The target is a helix-turn-helix type 11 domain-containing protein from Bacteroidaceae, or possibly just one domain of it. The binder is a 126-residue nanobody.

Target sequence: MTTLSVISYIERINRVYRLIRMERTGSLDELASLLRVSRRTINNYLEELRLMGAEIRFSRRRNTYYFGNNFVLHATVEARIDADVLDKPHEKEDDIYNYNKH

Starting nanobody: QVQLQESGGGLVQAGGSLRLSCAASGSIFSLNIMGWYRQAPGKEREFVAGINFFGGTLYADSVKGRFTISRDNAKNTVYLQMNSLKPEDTAVYYCAVNKNPNFLRGLRRPDSLDYWGQGTQVTVSS

Predicted structure:
């Protein structure tokens, strides 16, 4: 349960990060609708990113959030080394990033 | 299970520095949020500093600019560097960890934390 909860948190914050970096968020309401969460939840993710050093601004003309600084979110890659695996497993880092390519 | 062990407390003169450590035994995958709290005699336990999985930080206003929280994920250890110490910083300092996803703002409520250390005394003389 705790491991799945941590993965879900990582996936959601990374998805918010990517949308801001691509400048494809829409307004607060549109982003909340896209991610199927409340406006409060979106604001919590934005604040988490700000606490990590992000400067997040909103462009009314482009209708999107964007970064005002050179902020890069480095997802910690915790590759699981399974001593019982005889063949080398494929990298799991891409699964986290690829989740957001829908 | 997660067990937390604080160290680094002691007696120090006002204006001095201390570095607290909190070693956690357990899986690094289970540690989402780690933080420091303190309790002075006759007072409620209060939030001092917190750090999330990605290294984002939050500080109580009373310690901002003087204290720095950091973590070493390889050692499952959280540090609190305390500079420019004041007598008002005298307290038992506790580390705590939350295994469930939470936002840094949630750390302001100590009852939301899953595991607590036994505490280490910090005494700042004038």
């Amino acid at each position: 349960m705790t491991t799945l909860s941590v993965i879900s948190y990582i996936e959601r914050i990374n998805r918010v990060y990517r949308l801001i970096r691509m400048e494809r968020t829409g307004s607060l309401d549109e982003l909340a609708s896209l991610l199927r969460v409340s406006r409060r939840t979106i604001n919590n993710y934005l604040e988490e990113l700000r606490l990590m050093g992000a400067e997040i601004r909103f462009s009314r003309r482009r209708n999107t959030y964007y970064f005002g600084n050179n902020f890069v979110l480095h997802a910690t890659v915790e590759a699981r080394i399974d001593a019982d695996v005889l063949d080398k497993p494929h990298e799991k880092e891409d699964d986290i990033y690829n989740y957001n390519k829908h | 299970q997660v067990q937390l062990q604080e160290s680094g407390g002691g007696l120090v003169q006002a204006g001095g520095s201390l570095r607290l450590s909190c070693a956690a035994s357990g899986s690094i995958f289970s540690l989402n949020i780690m933080g420091w709290y303190r309790q002075a005699p006759g007072k409620e336990r209060e939030f001092v500093a917190g750090i999330n999985f990605f290294g984002g930080t939050l500080y109580a206003d009373s310690v901002k600019g003087r204290f720095t929280i950091s973590r070493d994920n390889a050692k499952n250890t959280v540090y609190l560097q305390m500079n420019s110490l004041k007598p008002e910083d005298t307290a038992v300092y506790y580390c705590a960890v939350n295994k469930n996803p939470n936002f840094l703002r949630g750390l302001r409520r100590p009852d939301s934390l899953d595991y607590w250390g036994q505490g280490t005394q910090v005494t700042v003389s004038s």

The site combines helical residues of the target, including V6, Y9, I10, N44, Y45, E48, L51 and M52, with loops spanning T3 to S5 and H74 to V77. Numbering runs sequentially along each chain, without an antibody scheme. All structures and effects here are a model's predictions, plausible but unverified by measurement.

Each step makes replacements in the nanobody and compares the result with the reference, the best design so far. The starting design is the first reference.

The F29->M + N100->S change is predicted to be roughly neutral for binding, so the reference stays. In CDR1, F29 rests against the target's E78, while methionine finds no lasting partner. In CDR3, position 100 goes from grazing the target's T2 to grazing S5 as the nanobody shifts. Neither original contact looks essential.

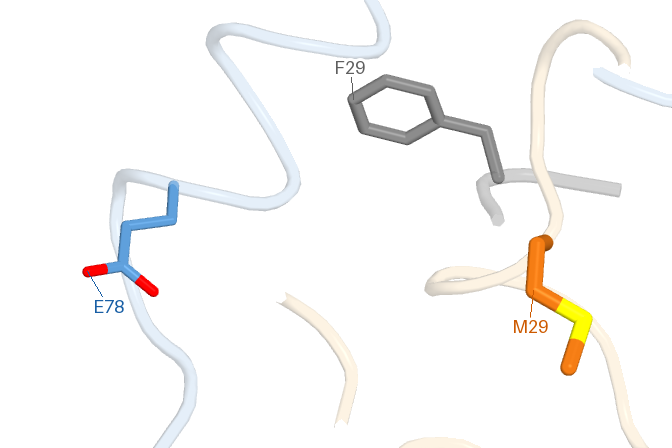
F29->M beside the target's E78, with the old side chain gray, the new one orange and target residues blue. Dashes in these pictures mark polar contacts in a single prediction; the text follows the consensus of the predictions, so the two can differ.

Computed against the reference, F53->H + F54->G is strongly negative for binding. These CDR2 phenylalanines cover a largely hydrophobic patch: F53 meets the target's I10 and T76, and F54 meets Y9, I10, I13, M52, L73 and A75. The variant cannot be placed reliably. Histidine is more polar and glycine has no side chain, so lost hydrophobic burial is a likely cause.

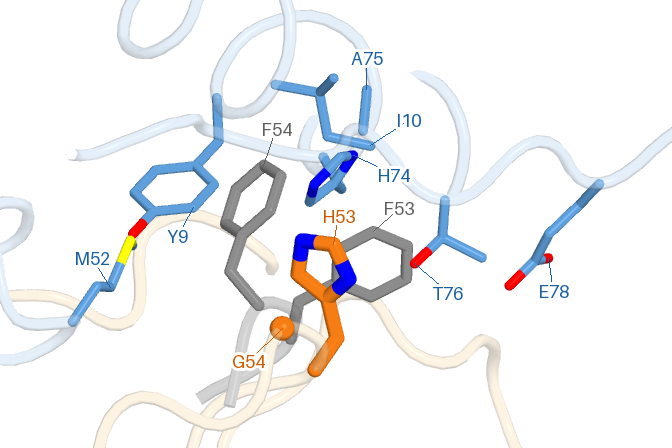
F53->H + F54->G laid onto the earlier pose, near the target's Y9, I10, M52, A75 and T76.

When you put N52->Y into the binder, predicted affinity falls sharply. N52, in CDR2, hydrogen-bonds to the target's E48, and with tyrosine no convincing complex emerges. The ring may be too bulky for a spot that suits a short polar group.

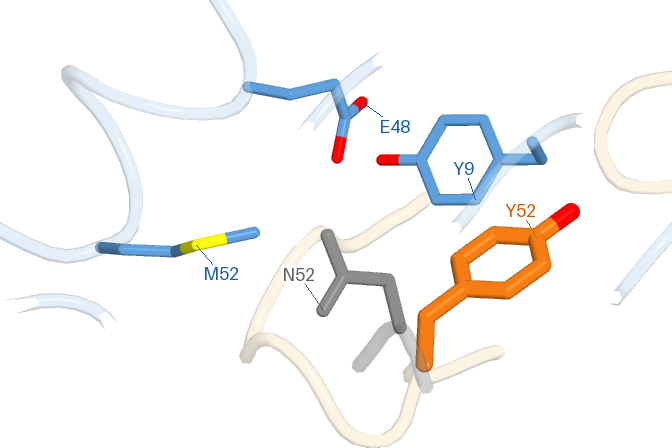
N52->Y with the target's Y9, E48 and M52.

The F29->W + N52->Q variant shows much poorer modelled binding. Both side chains grow, one beside the target's E78 and the other at the bond to E48, and the binding position becomes uncertain. Glutamine keeps the amide but lengthens it, which fits a lack of room at 52, though tryptophan could also be responsible.

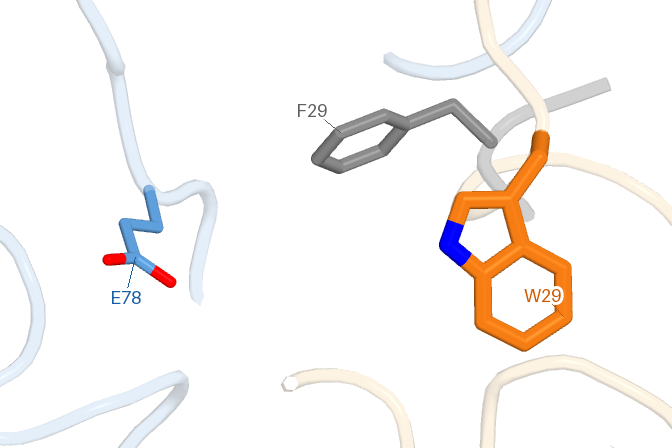
F29->W beside the target's E78.

Should the binder carry F29->S + R105->K, its affinity is expected to rise, and this becomes the reference. Serine gives up the contact with the target's E78. In CDR3, R105 lay against the target's E47, whereas lysine hydrogen-bonds to N44 in an adjusted pose. That bond may be the gain, but neither replacement is tested alone.

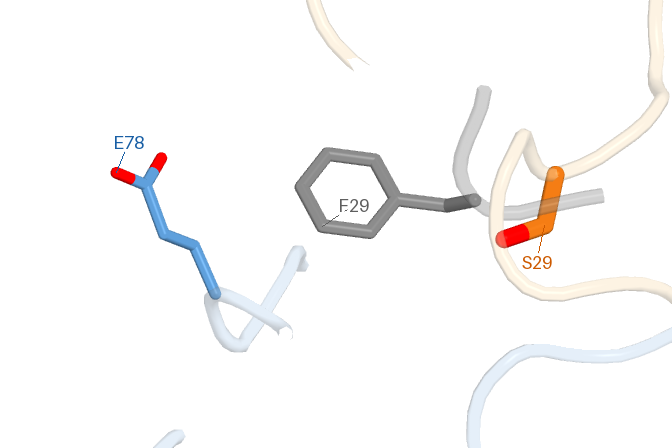
F29->S beside the target's E78.

The N32->F + P101->S change helps predicted binding, and both replacements carry forward. In CDR1, N32 only brushed the target's V6, while phenylalanine settles against V6 and Y9, a natural match for a nonpolar ring. In CDR3, serine gives up proline's contacts with the target's S5, V6 and Y9, but neighboring N102 now hydrogen-bonds to S5 and meets Y9.

The rearrangement costs the nanobody its N52 bond to E48 and the contacts of F53 with I10 and F54 with I13. The new ring and a freer CDR3 may together outweigh those losses.

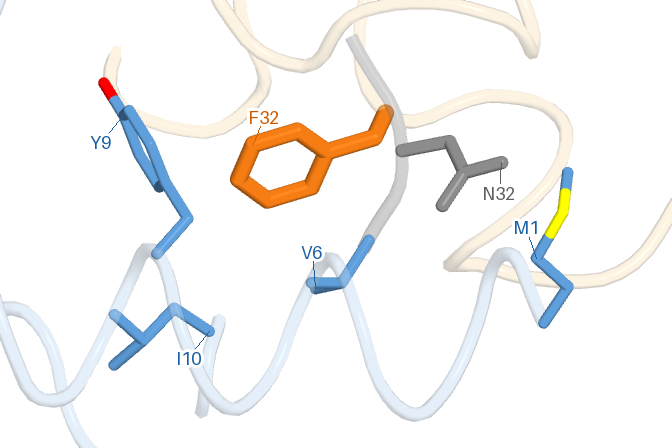
N32->F with the target's V6, Y9 and I10.

Set against this reference, F54->D computes as strongly negative for binding. F54 sits among the target's Y9, I10, M52 and A75, and with aspartate there the model finds no dependable arrangement. Burying a charge in this greasy patch is probably costly, as is losing the ring.

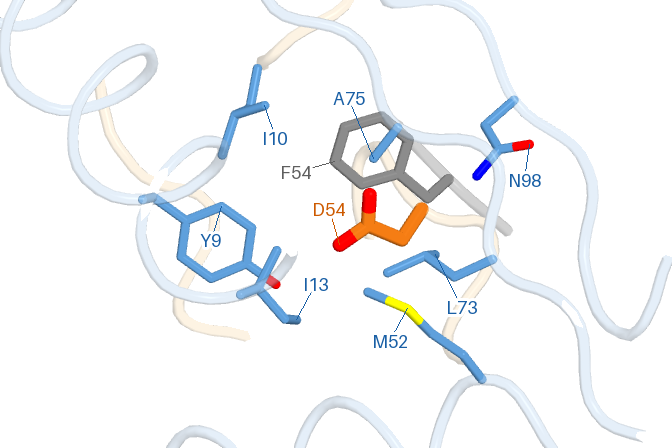
F54->D laid onto the earlier pose, among the target's Y9, I10, I13, M52, L73 and A75.

With F53->S in the binder, predicted affinity falls. In this reference F53 leans on the target's I96 and Y97, whereas serine just skims V77. The nanobody moves and F54 loses the target's A75, suggesting that the ring at 53 helps seat its neighbor.

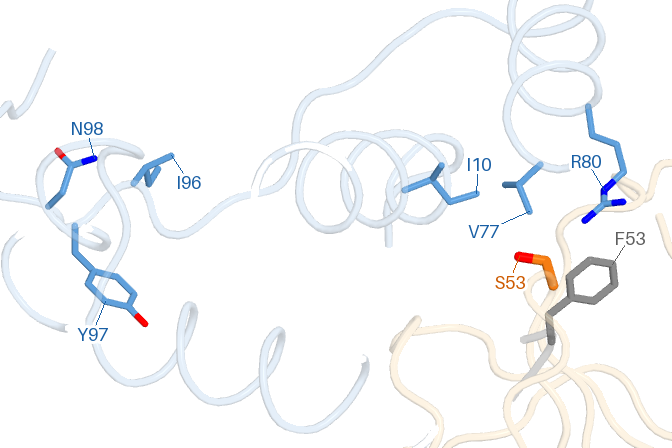
F53->S with the target's V77, I96 and Y97.

The F32->Y + N102->D variant shows poorer computed binding. Tyrosine fails to hold phenylalanine's place on the target's V6 and Y9. Aspartate trades the hydrogen bonds to S5 for a salt bridge with the target's R12 and a bond from its own backbone to Y9.

The contacts of N52, F53 and F54 lost earlier return, but CDR2's T57 and L58 lose their hold on the target's L51. A new salt bridge evidently need not pay for what is surrendered elsewhere.

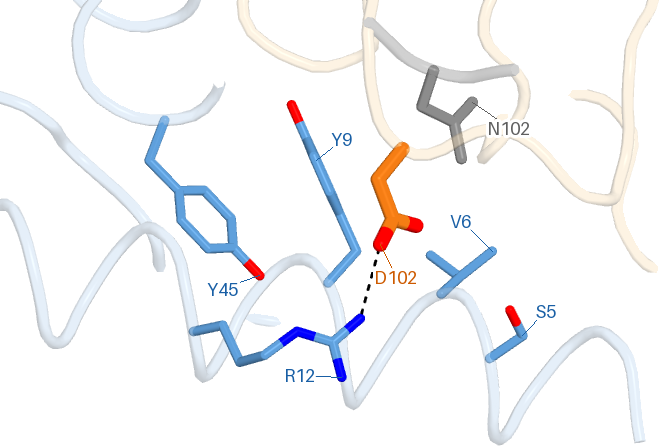
N102->D with the target's S5, Y9 and R12.

Should the binder carry N102->R, its predicted affinity will rise, making this the new reference. Asparagine hydrogen-bonded to the target's S5. Arginine bonds to the backbone of L4 and lies along L4, V6 and Y9. Its length probably lets it offer a nonpolar stem to those residues while its tip reaches the backbone.

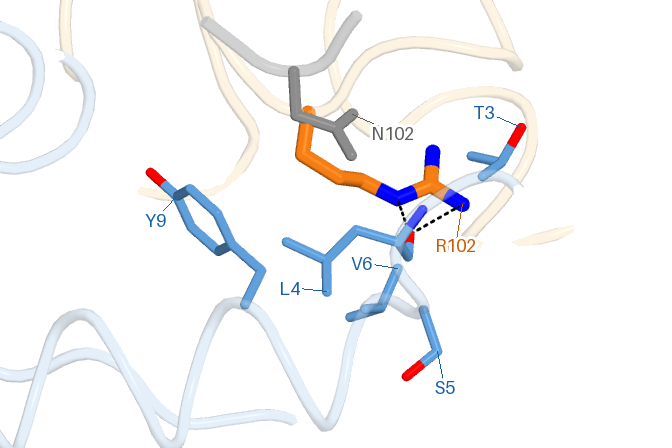
N102->R with the target's L4, S5, V6 and Y9.

The F54->L + F103->W change badly hurts modelled binding. Leucine keeps the target's Y9, M52 and A75 and adds I13, but loses I10 and T76. In CDR3, tryptophan touches the same target residues as F103: Y9, N44, Y45 and E48. As the nanobody repositions, F32 picks up the target's M1, but R102 lets go of L4 and V6. Staying hydrophobic at both positions is apparently not enough.

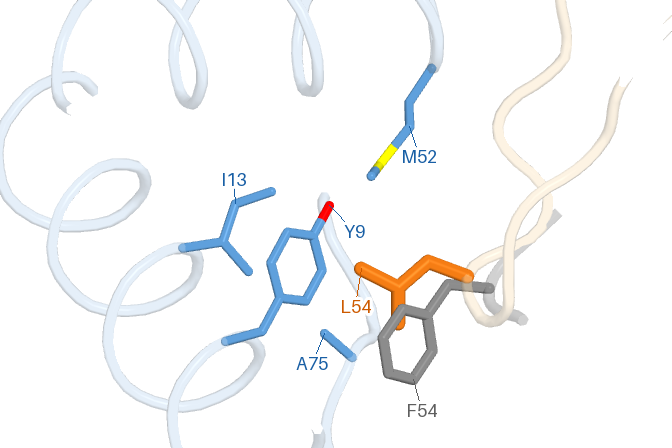
F54->L with the old binder laid onto the new pose, among the target's Y9, I13, M52 and A75.

Compared with the reference, F53->G comes out strongly negative for predicted binding. Here F53 only grazes the target's T76, and glycine grazes V77, so direct contacts do not explain the drop. The nanobody's N52 and L104 gain contacts with E48, but R102 loses L4 and V6. Glycine may loosen CDR2 enough to unsettle the whole arrangement.

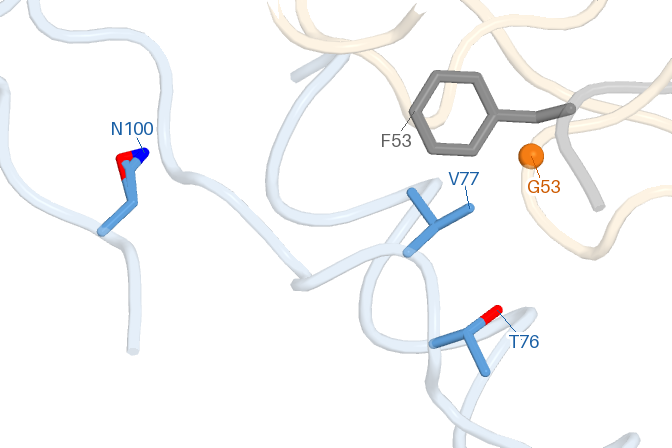
F53->G with the target's T76 and V77.

When you put F103->W into the binder alone, computed affinity falls. The larger ring keeps the target's Y9, N44, Y45 and E48, but the nanobody shifts, pulling L58 off L51 and R102 off L4. The extra bulk seems to be accommodated at the expense of other contacts.

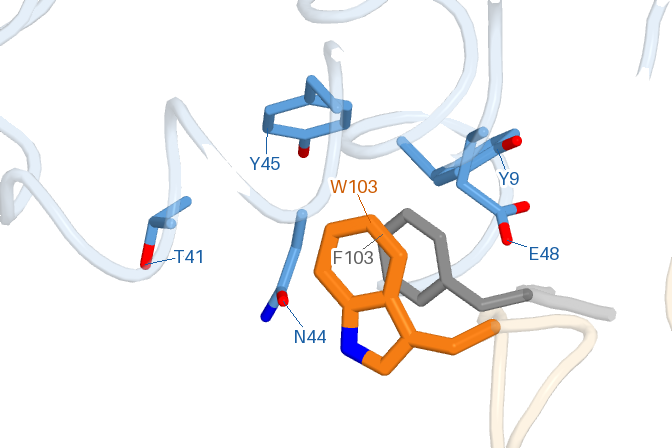
F103->W with the target's Y9, N44, Y45 and E48.

The N100->R + F103->W variant shows far poorer predicted binding. Position 100 exchanges a glancing contact with the target's T3 for one with M1. Tryptophan keeps the usual partners, and R102 again loses L4. The drop exceeds that from tryptophan alone, so arginine seems to add a cost, though its sparse contacts do not show why.

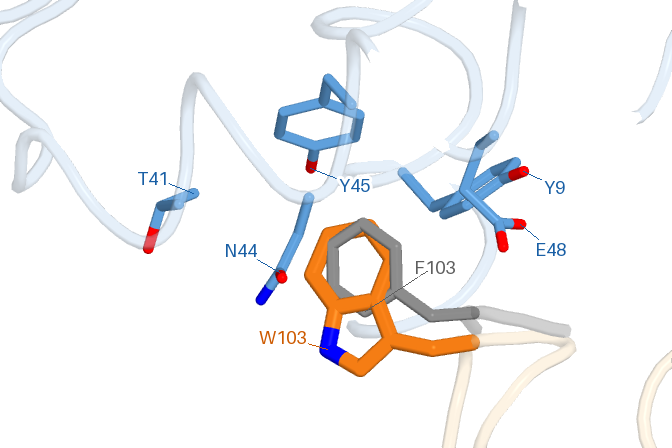
F103->W, from the variant also carrying N100->R, with the target's Y9, N44, Y45 and E48.

Should the binder carry L58->Y + R102->Y, its affinity is expected to fall steeply. Position 58 still meets the target's L51. Y102 keeps V6 and Y9, but exchanges L4 for S5 and bonds to the backbone of T2. The nanobody's F54 trades Y9 for L73, and K105 trades its N44 bond for a salt bridge with E47. Either tyrosine could drive this rearrangement.

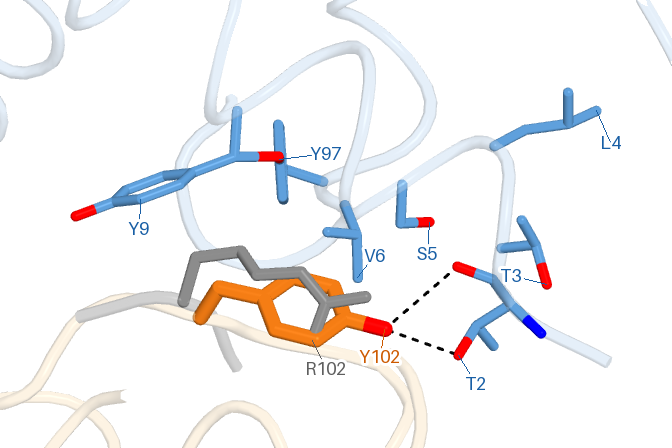
R102->Y with the target's T2, L4, S5, V6 and Y9.

The F103->E change is predicted to hurt binding severely. Glutamate stays near the target's N44 and E48 but loses Y9 and Y45, and R102 slips from L4's side. An aromatic partner for those tyrosines is gone, and a negative charge now sits beside E48, both plausible penalties.

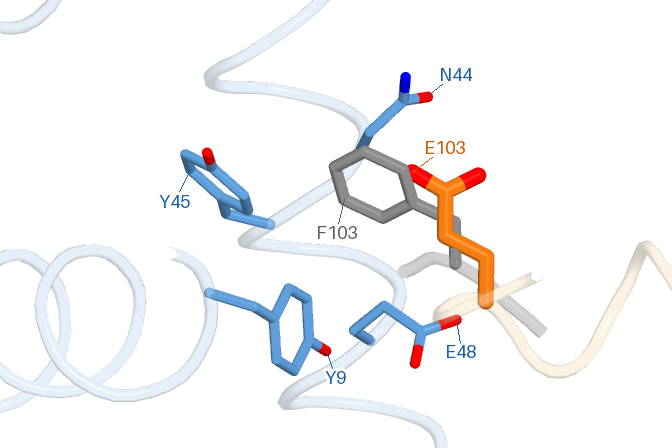
F103->E with the target's Y9, N44, Y45 and E48.

Measured against the reference only in the model, N52->S + F103->W is strongly negative for binding. N52 lightly touches the target's Y9, E48 and M52, while serine brushes only M52. Tryptophan retains phenylalanine's partners, but L58 leaves L51 and R102 lies less closely against L4. This is worse than tryptophan alone, suggesting that asparagine matters even without its original hydrogen bond.

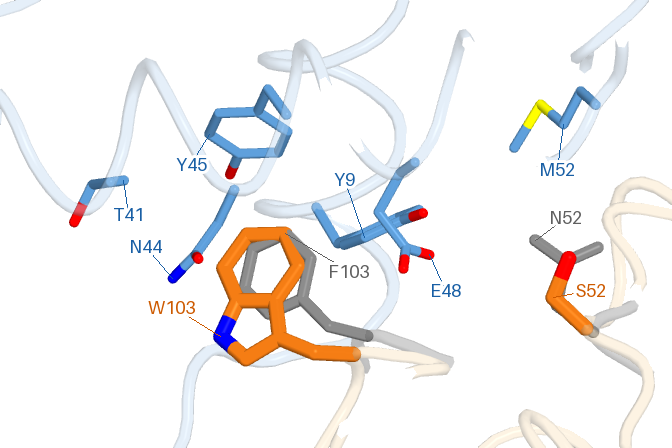
N52->S + F103->W with the target's Y9, N44, Y45, E48 and M52.

With F32->W + N100->R in the binder, modelled affinity falls. Tryptophan keeps the target's V6 and Y9 and adds I10, while position 100 again moves from the edge of T3 to M1. The contacts do not explain the decline. R100 is a suspect given its earlier showing, but the two effects cannot be separated.

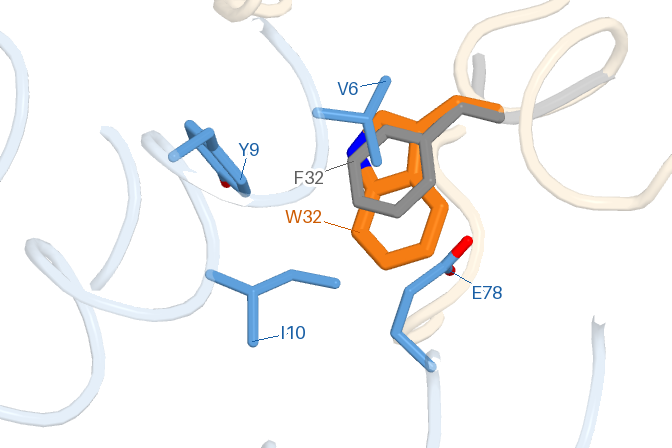
F32->W with the target's V6, Y9 and I10.

The R102->K + F103->Y variant shows much poorer predicted binding. Lysine keeps the charge but touches only the target's Y9, losing L4 and V6. Tyrosine retains F103's partners. The nanobody's S29 gains a hydrogen bond to T3, while F54 loses Y9. Charge alone may not substitute for arginine, although the added hydroxyl at 103 could also be at fault.

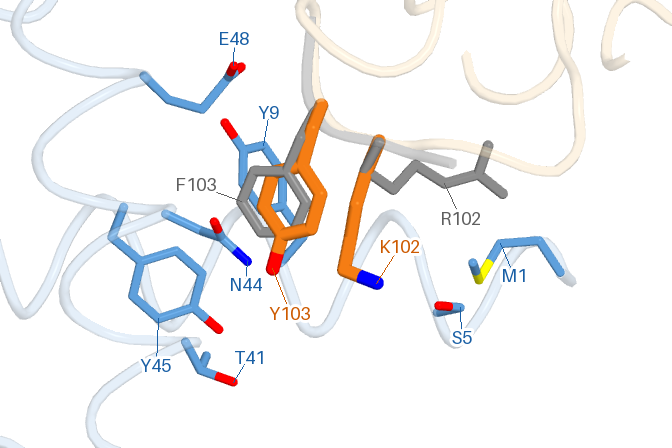
R102->K + F103->Y with the target's S5, Y9, N44, Y45 and E48.

The best design overall carries F29->S + N32->F + P101->S + N102->R + R105->K. Its predicted binding is far better than the starting design's, with moderate confidence in the modelled interface.

Final nanobody: QVQLQESGGGLVQAGGSLRLSCAASGSISSLFIMGWYRQAPGKEREFVAGINFFGGTLYADSVKGRFTISRDNAKNTVYLQMNSLKPEDTAVYYCAVNKNSRFLKGLRRPDSLDYWGQGTQVTVSS

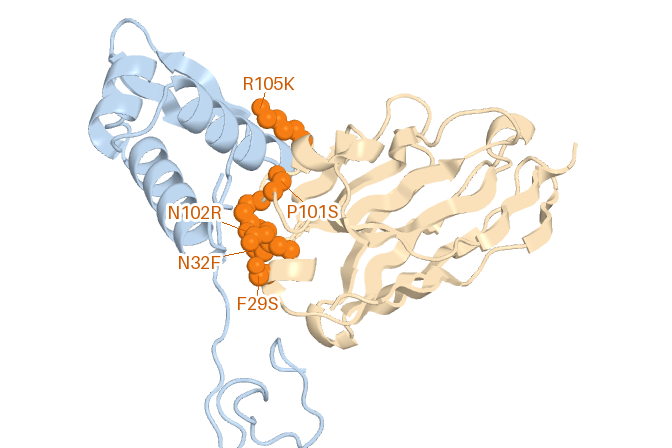
The final complex, with the target pale blue, the binder pale orange and side chains that differ from the start as orange spheres.

The predictions favor a binder that surrounds the target's Y9 with phenylalanines. F32 also covers V6, F54 fills the patch formed by I10, M52, A75 and T76, and F103 lies against N44, Y45 and E48. Arginine is preferred at 102, where it spans V6 and Y9 and bonds to the L4 backbone.

Around the target's L51, the favored design uses a backbone-to-backbone hydrogen bond from T57 and leucines at 58 and 104, with the L104 backbone also bonding to E48. K105 bonds to N44, despite sitting near the like-charged R40. The nanobody's N52 and F53 appear worth keeping even though their final contacts are light, while positions 29 and 101 tolerate serine.

The predictions disfavor acidic side chains at 54 or 103, tryptophan at 103, small residues at 53, tyrosine at 52 and, less certainly, arginine at 100. Above all, they favor side chains that fit their own spot while leaving the other loops seated, particularly R102 against the target's L4.